# Tuning an antibody Fv against a P-II family protein

The target was a nitrogen regulatory protein of the P-II family from Bacteroidota.

Target sequence: MKAIFIAFNQAYNEEIVDLLQKRGQRGYTKWEDIAGRGTFYGEPHLGNHAWPTQNHAIFAAVPDEVVPVIMADLRMTDEAHPDLGLRAYVLNIEQSY

Starting Fv, numbered sequentially along each chain: VH: QVQLQESGPGLVKPSETLSLTCTVSGFPLRYSLIHWVRQAPGKGLEWLGVIFYSGVTAYNTPFTSRLTISVDTSKNQFSLKLSSVTAADTAVYYCAREYGIDEYHWGQGTLVTVSS VL: EIVLTQSPDFQSVTPKEKVTITCRASQSVGDNLHWYQQKPDQSPKLLIKHASELVSGIPSRFSGSGSGTDFTLTINSLEAEDAATYYCQQSTGIKFTFGQGTKLEIK

Backbone model:
């Protein structure tokens, strides 16, 4: 099992959740209305009057064999939506409960 | 135009290794999953396994000891090897491409007969 | 492992009638269930993806419904060309499972 952490433009929440559910992941933790900057040249997502867009973040444990496919699905989605601001990280899980 | 073409020997003797290739054209391999599926005469579809373009594989549990799926990206070719075959392995073998979350393309299939 | 069970195994039907085929999954697959048509000596043809999404080029008489564990393929007015074997297939994760198939014949 690996952990995946995904931060993205909140406007794409359904697309990201559907992608994870497509790959069989139903259990996740989500943070809503967080601030972040996803790309060097992208607009910041700060949730204020100047930059009203905010991010969501999702944390999920995924089977090792699905990780490369989920990462590819996320990359394809990010390439299709220039304002998605997607960042994804795969982490080893030392212990889980 | 997306094309997948399976090729192989047609006839394999019992206890030998069945070897097939699937050649993909009309697409780059990047982000493709290639599934192998077989169908014994008069029977249903049986999933064998999958390979991601990067080389990562997953196999149907009954086949984990006999099945190897591989990719040669320089040739746009995917390969299947099934060792220690018996008459039960006689089937039409398909490769099928999954791309993204919603694109699916099938080859025409190739018959492999296991017989002395 | 996810098992898909189709019903019926076989159905003989009169043209213009409504046909219903069911697929039951041993555990939830969400909407990751797809329907295929296969005619003799042909590869499977995708009809419905994600339980209910009609594939481009497929006639509107085909429809799909359901989620989780119980799914239905409907042919609202059967045509002679619809005689075939129909399979459900789940794609949760990266592994596939197929139902055992439902053969439709024309009376």
């Amino acid at each position: 099992m690996k952990a995946i952490f995904i931060a993205f433009n909140q406007a794409y929440n359904e697309e990201i959740v559907d992608l994870l559910q497509k790959r069989g992941q139903r259990g996740y933790t989500k943070w809503e209305d967080i601030a972040g900057r996803g790309t060097f040249y992208g607009e910041p997502h700060l949730g204020n009057h100047a930059w009203p867009t905010q991010n969501h973040a999702i944390f999920a444990a995924v089977p090792d064999e699905v990780v490369p496919v989920i990462m590819a699905d996320l990359r394809m989605t990010d390439e299709a939506h220039p304002d998605l601001g997607l960042r994804a990280y795969v982490l080893n899980i030392e212990q889980s409960y | 135009q997306v094309q997948l073409q399976e090729s192989g020997p047609g006839l394999v003797k019992p206890s030998e290794t069945l070897s097939l290739t699937c050649t993909v054209s009309g697409f780059p391999l990047r982000y493709s999953l290639i599934h192998w599926v077989r169908q014994a005469p008069g029977k249903g579809l049986e999933w064998l396994g999958v390979i991601f373009y990067s080389g990562v594989t997953a196999y149907n549990t009954p086949f984990t000891s006999r099945l190897t799926i591989s990719v040669d990206t320089s040739k746009n070719q995917f390969s299947l090897k099934l060792s220690s075959v018996t008459a039960a392995d006689t089937a039409v073998y398909y490769c099928a491409r999954e791309y993204g979350i919603d694109e699916y393309h099938w080859g025409q299939g190739t018959l492999v007969t296991v017989s002395s | 492992e996810i098992v898909l069970t189709q019903s019926p195994d076989f159905q003989s039907v009169t043209p213009k009638e409504k046909v219903t085929i069911t697929c039951r999954a041993s555990q939830s697959v969400g909407d990751n269930l797809h329907w295929y048509q296969q005619k003799p000596d042909q590869s499977p043809k995708l009809l419905i993806k994600h339980a209910s999404e009609l594939v481009s080029g497929i006639p509107s008489r085909f429809s799909g419904s359901g989620s989780g564990t119980d799914f239905t393929l409907t042919i609202n007015s059967l045509e002679a060309e619809d005689a075939a074997t129909y399979y459900c297939q789940q794609s949760t994760g990266i592994k596939f499972t197929f139902g055992q198939g439902t053969k439709l014949e024309i009376k």

All structures and binding outcomes here were computed, not measured.

## Around target K22 and R23

The first variant changed light N to W at position 32 and light K to A at 95, and ranked about level with its parent, the starting design. The indole extended the asparagine's contact with target K22 to D18 and Q21, while alanine gave up a marginal touch on target E65. Neither mutation was kept.

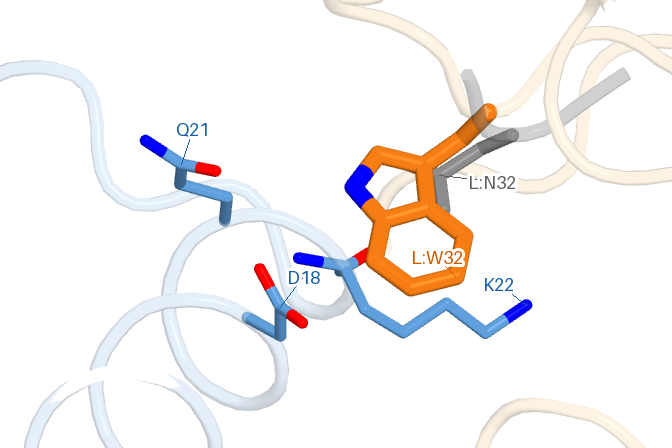
Light N to W at position 32 beside target D18, Q21 and K22, with the old side chain gray, the new one orange and the target blue. Throughout, dashed lines are the polar contacts of just the one model drawn; the text goes by what most predictions agree on, which may be fewer bonds.

Heavy I to L at position 101 and Y to Q at 104, with light S to R at 28 and G to Q at 93, left predicted binding about unchanged. Leucine reached beyond target K22 to L19 and R23, but both glutamines lost their predecessors' hydrogen bonds to this patch. Gains and losses may have cancelled, and the parent stayed.

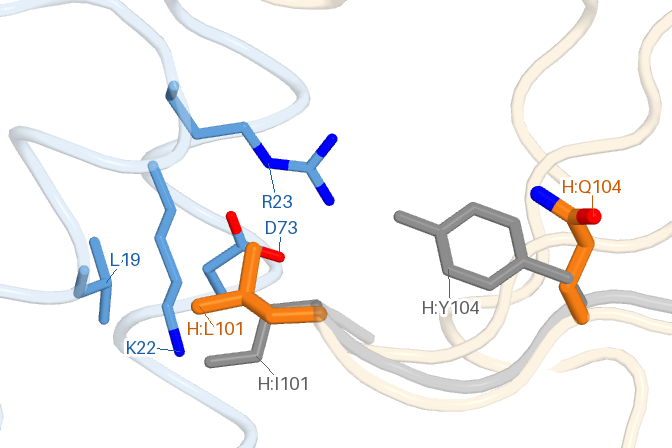
Heavy I to L at position 101 and Y to Q at 104, with target L19, K22, R23 and D73.

Combining heavy F to L at position 52 and I to L at 101 with light I to V at 94 and K to G at 95 produced a near tie. Heavy L101 again spread onto target L19 and R23, and light V94 added target V66, but heavy L52 let go of target P68. Nothing was carried forward.

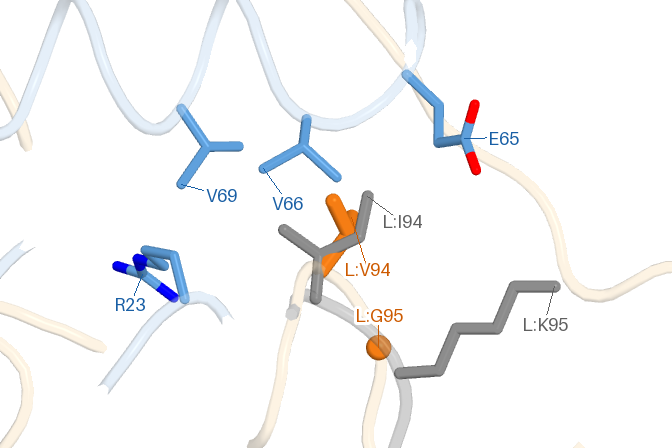
Light I to V at position 94 and K to G at 95, with target R23, E65, V66 and V69.

Heavy Y to F at position 31, E to Q at 98 and I to L at 101 were together expected to make little difference. Phenylalanine preserved the packing on target A72, R75 and M76. Glutamine lost the salt bridges to target K22 and R23, perhaps offset by leucine's wider reach and a new bridge from light D31 to target K22. The parent remained.

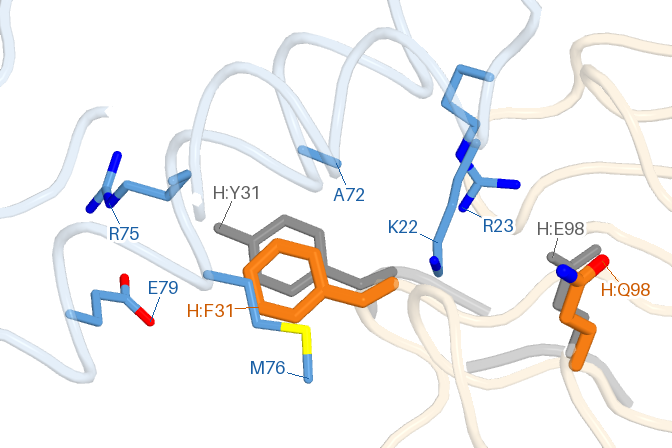
Heavy Y to F at position 31 and E to Q at 98, with target K22, R23, A72, R75, M76 and E79.

## Target V69, M76 and the G24 loop

A variant with heavy L to I at position 33, heavy Y to F at 99 and light S to M at 28 ranked worse. The original heavy residues had rested against target V69 and M76, respectively. Their replacements were conservative, yet the complex could not be placed reliably, so contacts offered no explanation.

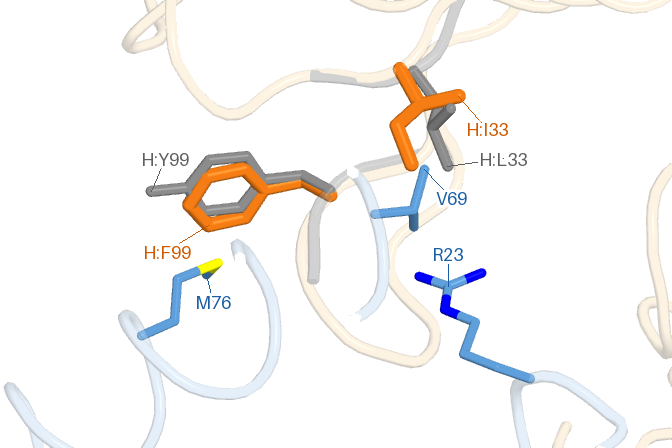
Heavy L to I at position 33 and Y to F at 99, overlaid on the parent's pose near target R23, V69 and M76.

With heavy L to T at position 33 and I to R at 101, plus light S to Q at 91 and G to T at 93, the Fv was predicted to bind far worse. No dependable structure emerged. Heavy I101 had lain against target K22, so arginine there may have brought charge repulsion.

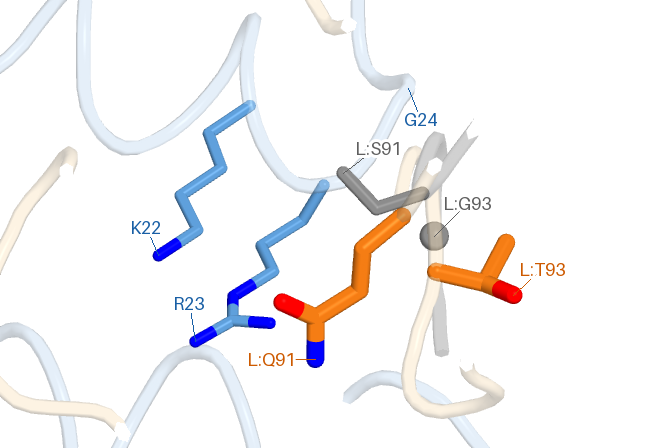
Light G to T at position 93 and S to Q at 91, with target K22, R23 and G24.

Heavy L to F at position 33, Y to I at 99 and G to T at 100 were far inferior by the score. The docking was uncertain. Heavy G100 had hydrogen bonded to target R23 through its backbone, a geometry that branched threonine might not allow.

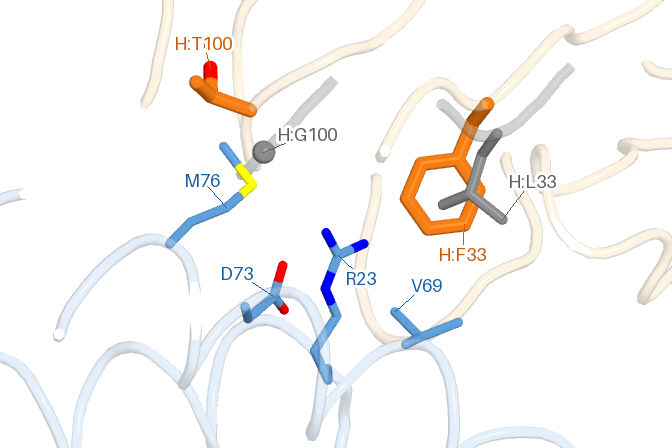
Heavy G to T at position 100 and L to F at 33, with target R23, V69, D73 and M76.

Next came heavy Y to R at position 99 and I to L at 101, with light S to D at 91 and T to Y at 92, a set expected to hurt. Aspartate formed a salt bridge with target K22, and tyrosine hydrogen bonded to the target G24 backbone. However, heavy G100 lost its bond to target R23, and placing charged arginine against hydrophobic target M76 may have been costly.

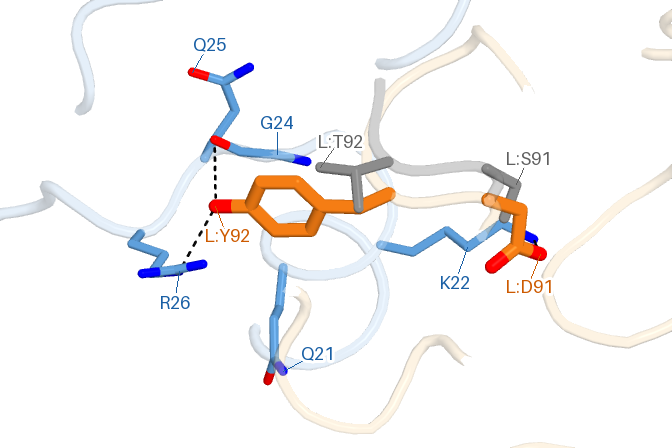
Light T to Y at position 92 and S to D at 91, with target Q21, K22, G24 and R26.

Heavy F to L at position 52 and A to F at 58, with light T to Y at 92, ranked better and became the parent. Alanine had made no steady contact, whereas heavy F58 covered target E65 and V69. Heavy L52 kept target P68 and V69 but lost A72, light Y92 stayed on target G24, and the heavy G100 backbone bond moved from target R23 to K22. The added packing at heavy 58 plausibly contributed, though it was never tested alone.

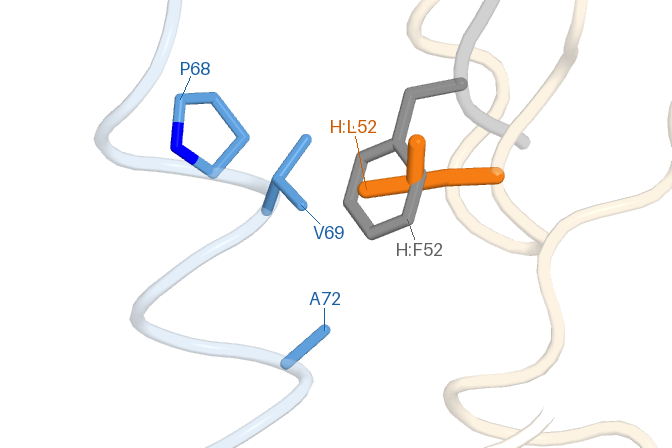
Heavy F to L at position 52, with target P68, V69 and A72.

## The CDR3 loops and their neighbors

Pairing heavy E to D at position 98 with light G to R at 93 made predicted binding far worse than the new parent's. Both original residues had engaged target K22 and R23. The variant's placement was unreliable, but the shorter acid may have fallen out of reach while arginine repelled those basic residues.

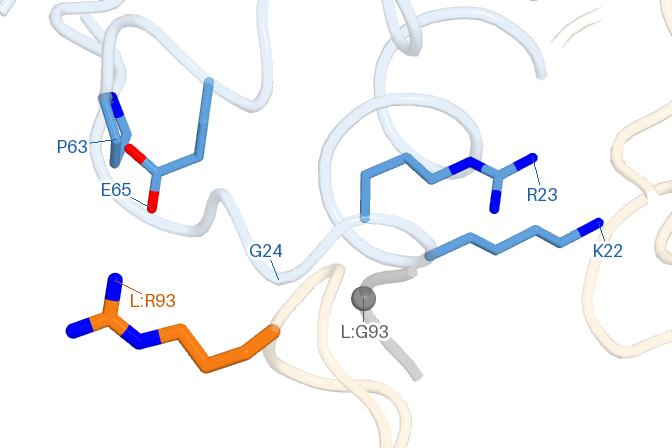
Light G to R at position 93, with target K22, R23, G24, P63 and E65.

Heavy Y to L at position 31 and L to W at 33, with light I to L at 94, ranked far worse. No trustworthy pose was found. Heavy Y31 had covered target A72, R75, M76 and E79, so losing its ring was one possible cause, and crowding by tryptophan another.

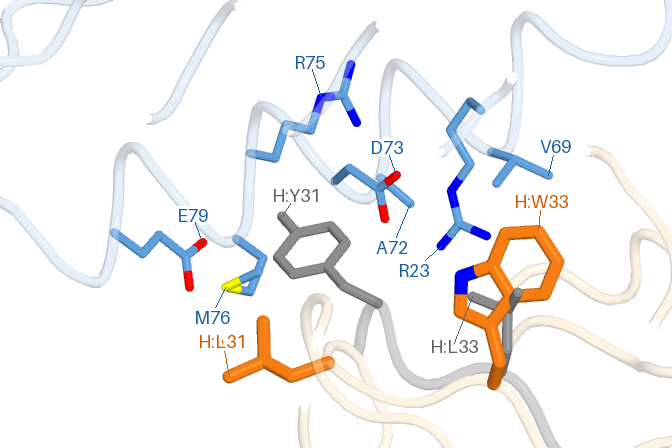
Heavy Y to L at position 31 and L to W at 33, overlaid on the parent's pose near target R23, V69, A72, R75, M76 and E79.

The variant joining heavy I to L at position 101 and light N to W at 32 was predicted to bind better and replaced the parent. Leucine packed against target D18 and L19 and hydrogen bonded to target K22 through its backbone, while the indole lay against that lysine. Both mutations had appeared in neutral variants, so their value probably depended on the surrounding sequence.

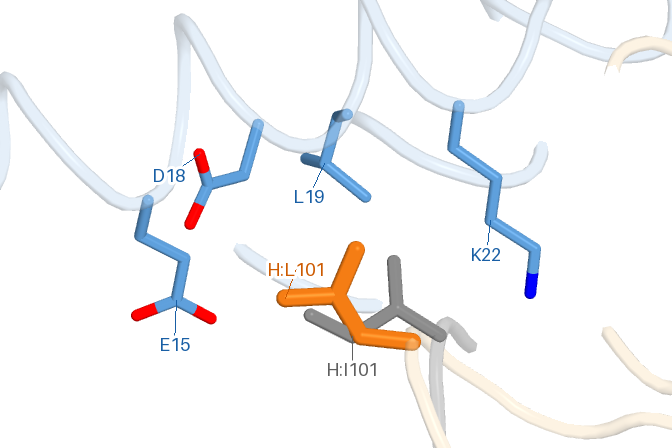
Heavy I to L at position 101, with target E15, D18, L19 and K22.

## The target helix from P68 to E79

Heavy V to A at position 56 and Y to R at 99, with light S to D at 91, proved inferior by the score. Alanine lost target P68, arginine sat on target M76, and aspartate bridged to target K22. Because these two charged mutations always appeared together, their effects could not be separated.

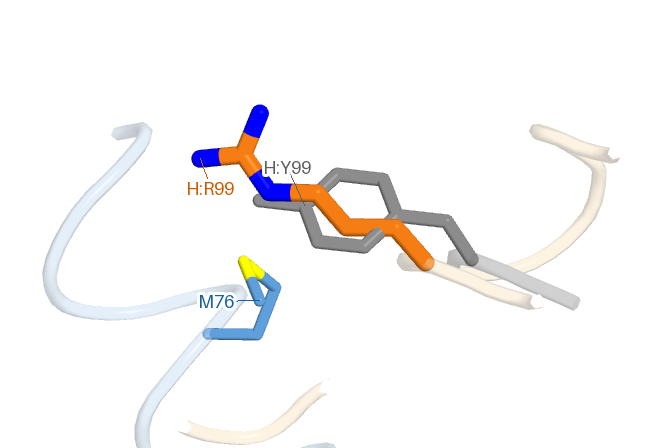
Heavy Y to R at position 99, with target M76.

Heavy Y to W at position 31, Y to V at 99 and Y to E at 104, plus light V to I at 29, were superior by the score and were all kept. Tryptophan added target A72 while retaining R75, M76 and the hydrogen bond to E79, suggesting that a broader ring suited this helix face. Valine still reached target M76, and the other two new residues made no lasting contact.

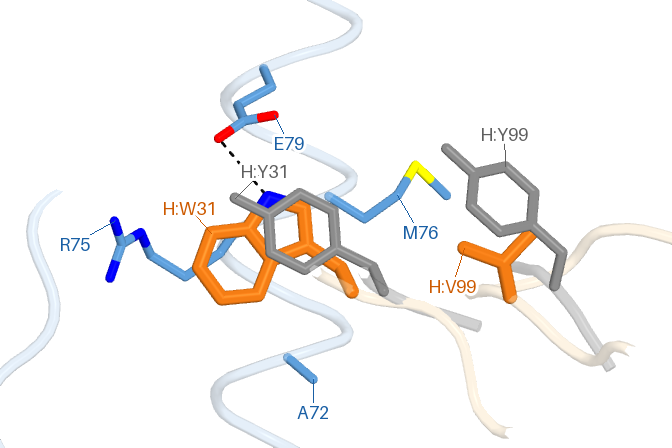
Heavy Y to W at position 31 and Y to V at 99, with target A72, R75, M76 and E79.

Changing heavy L to Y at position 52, heavy G to F at 100 and light I to Y at 94 was expected to hurt greatly. Both new heavy rings reached target D73 and M76, but the pose shifted. Heavy R30 lost its salt bridge to target E79, and heavy W31 left target A72 and R75. The extra bulk probably displaced the Fv.

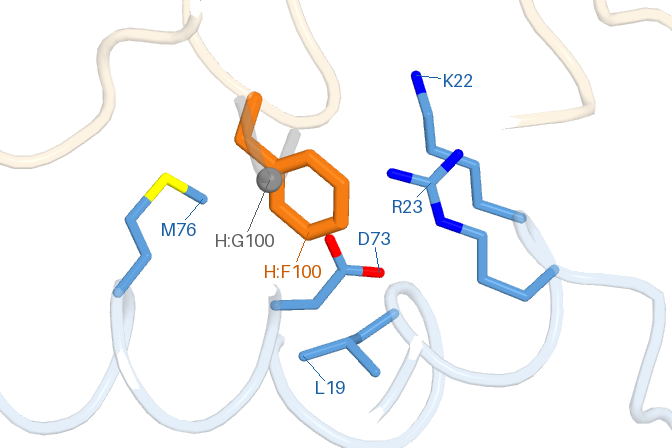
Heavy G to F at position 100, with target L19, K22, R23, D73 and M76.

## Light G93 and the heavy helix contacts

Heavy L to Y at position 101 with light G to V at 93 ranked far worse. Leucine had fitted against target E15, D18 and L19, and the glycine backbone had bonded to target K22 and R23. Either larger residue might have crowded its site, but there was no credible pose to check.

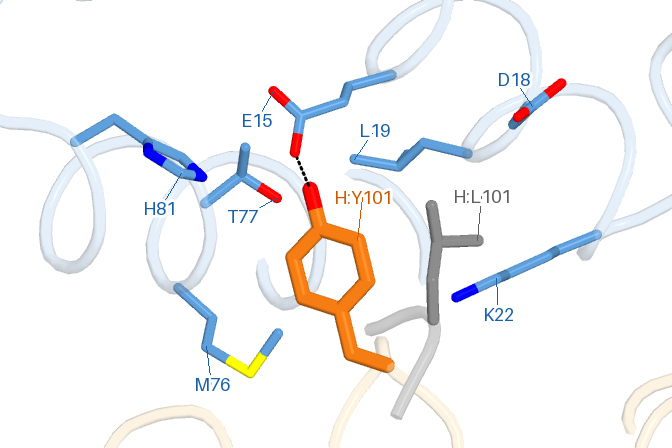
Heavy L to Y at position 101, with target E15, D18, L19, K22 and M76.

A variant carrying heavy W to E at position 31 and light G to E at 93 was predicted to bind far worse. Its docking was unresolved. Trading the broad indole for an acid beside target E79 probably cost packing and added repulsion, and the light loop's backbone bonds may also have suffered.

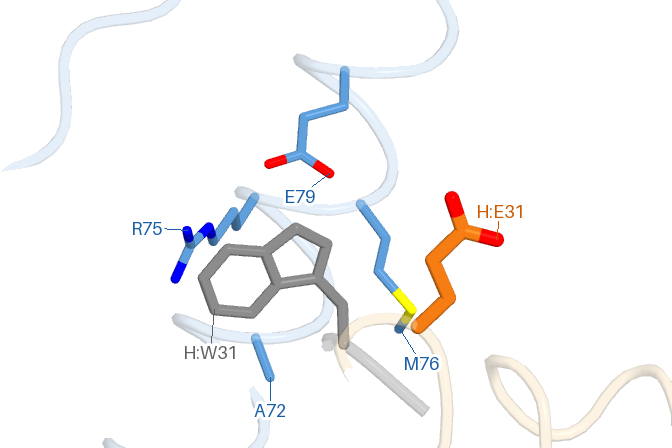
Heavy W to E at position 31, with target A72, R75, M76 and E79.

## The whole interface

The best design combined heavy W31, L52, F58, V99, L101 and E104 with light I29, W32 and Y92. It ranked far better than the start, with a confidently predicted interface.

Its sequence: VH: QVQLQESGPGLVKPSETLSLTCTVSGFPLRWSLIHWVRQAPGKGLEWLGVILYSGVTFYNTPFTSRLTISVDTSKNQFSLKLSSVTAADTAVYYCAREVGLDEEHWGQGTLVTVSS VL: EIVLTQSPDFQSVTPKEKVTITCRASQSIGDWLHWYQQKPDQSPKLLIKHASELVSGIPSRFSGSGSGTDFTLTINSLEAEDAATYYCQQSYGIKFTFGQGTKLEIK

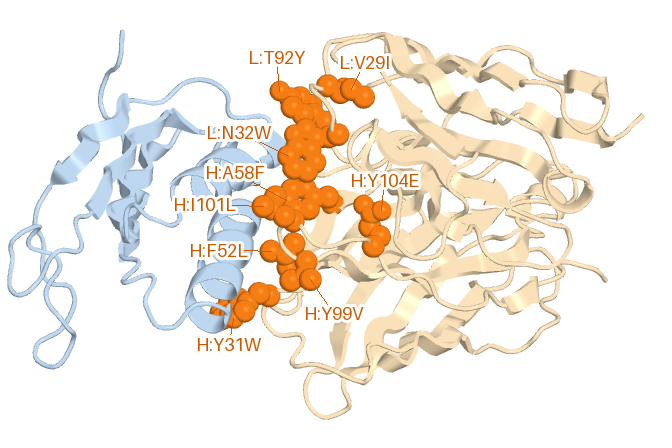
The final complex, with the target pale blue, the binder pale orange and side chains differing from the start as orange spheres.

The predictions favored hydrophobic coverage of the target's helices. That meant a large aromatic at heavy 31 over target A72 to E79, a nonpolar residue at heavy 99 on target M76, and leucine at heavy 101 on target L19. Heavy L52, heavy F58 and light I94 clustered around target V69.

The favored polar contacts were heavy R30 with target E79, and heavy E98 plus the backbones of heavy G100 and light G93 at target K22 and R23, with aromatics at light 32 and 92 alongside.

Since mutations came in groups, the cautions are inferences. The predictions favored leaving heavy L33 and G100 alone and avoiding charge at heavy 31 and 99. They also favored keeping light G93, where glutamine was tolerated once but every other replacement belonged to a variant that ranked far worse.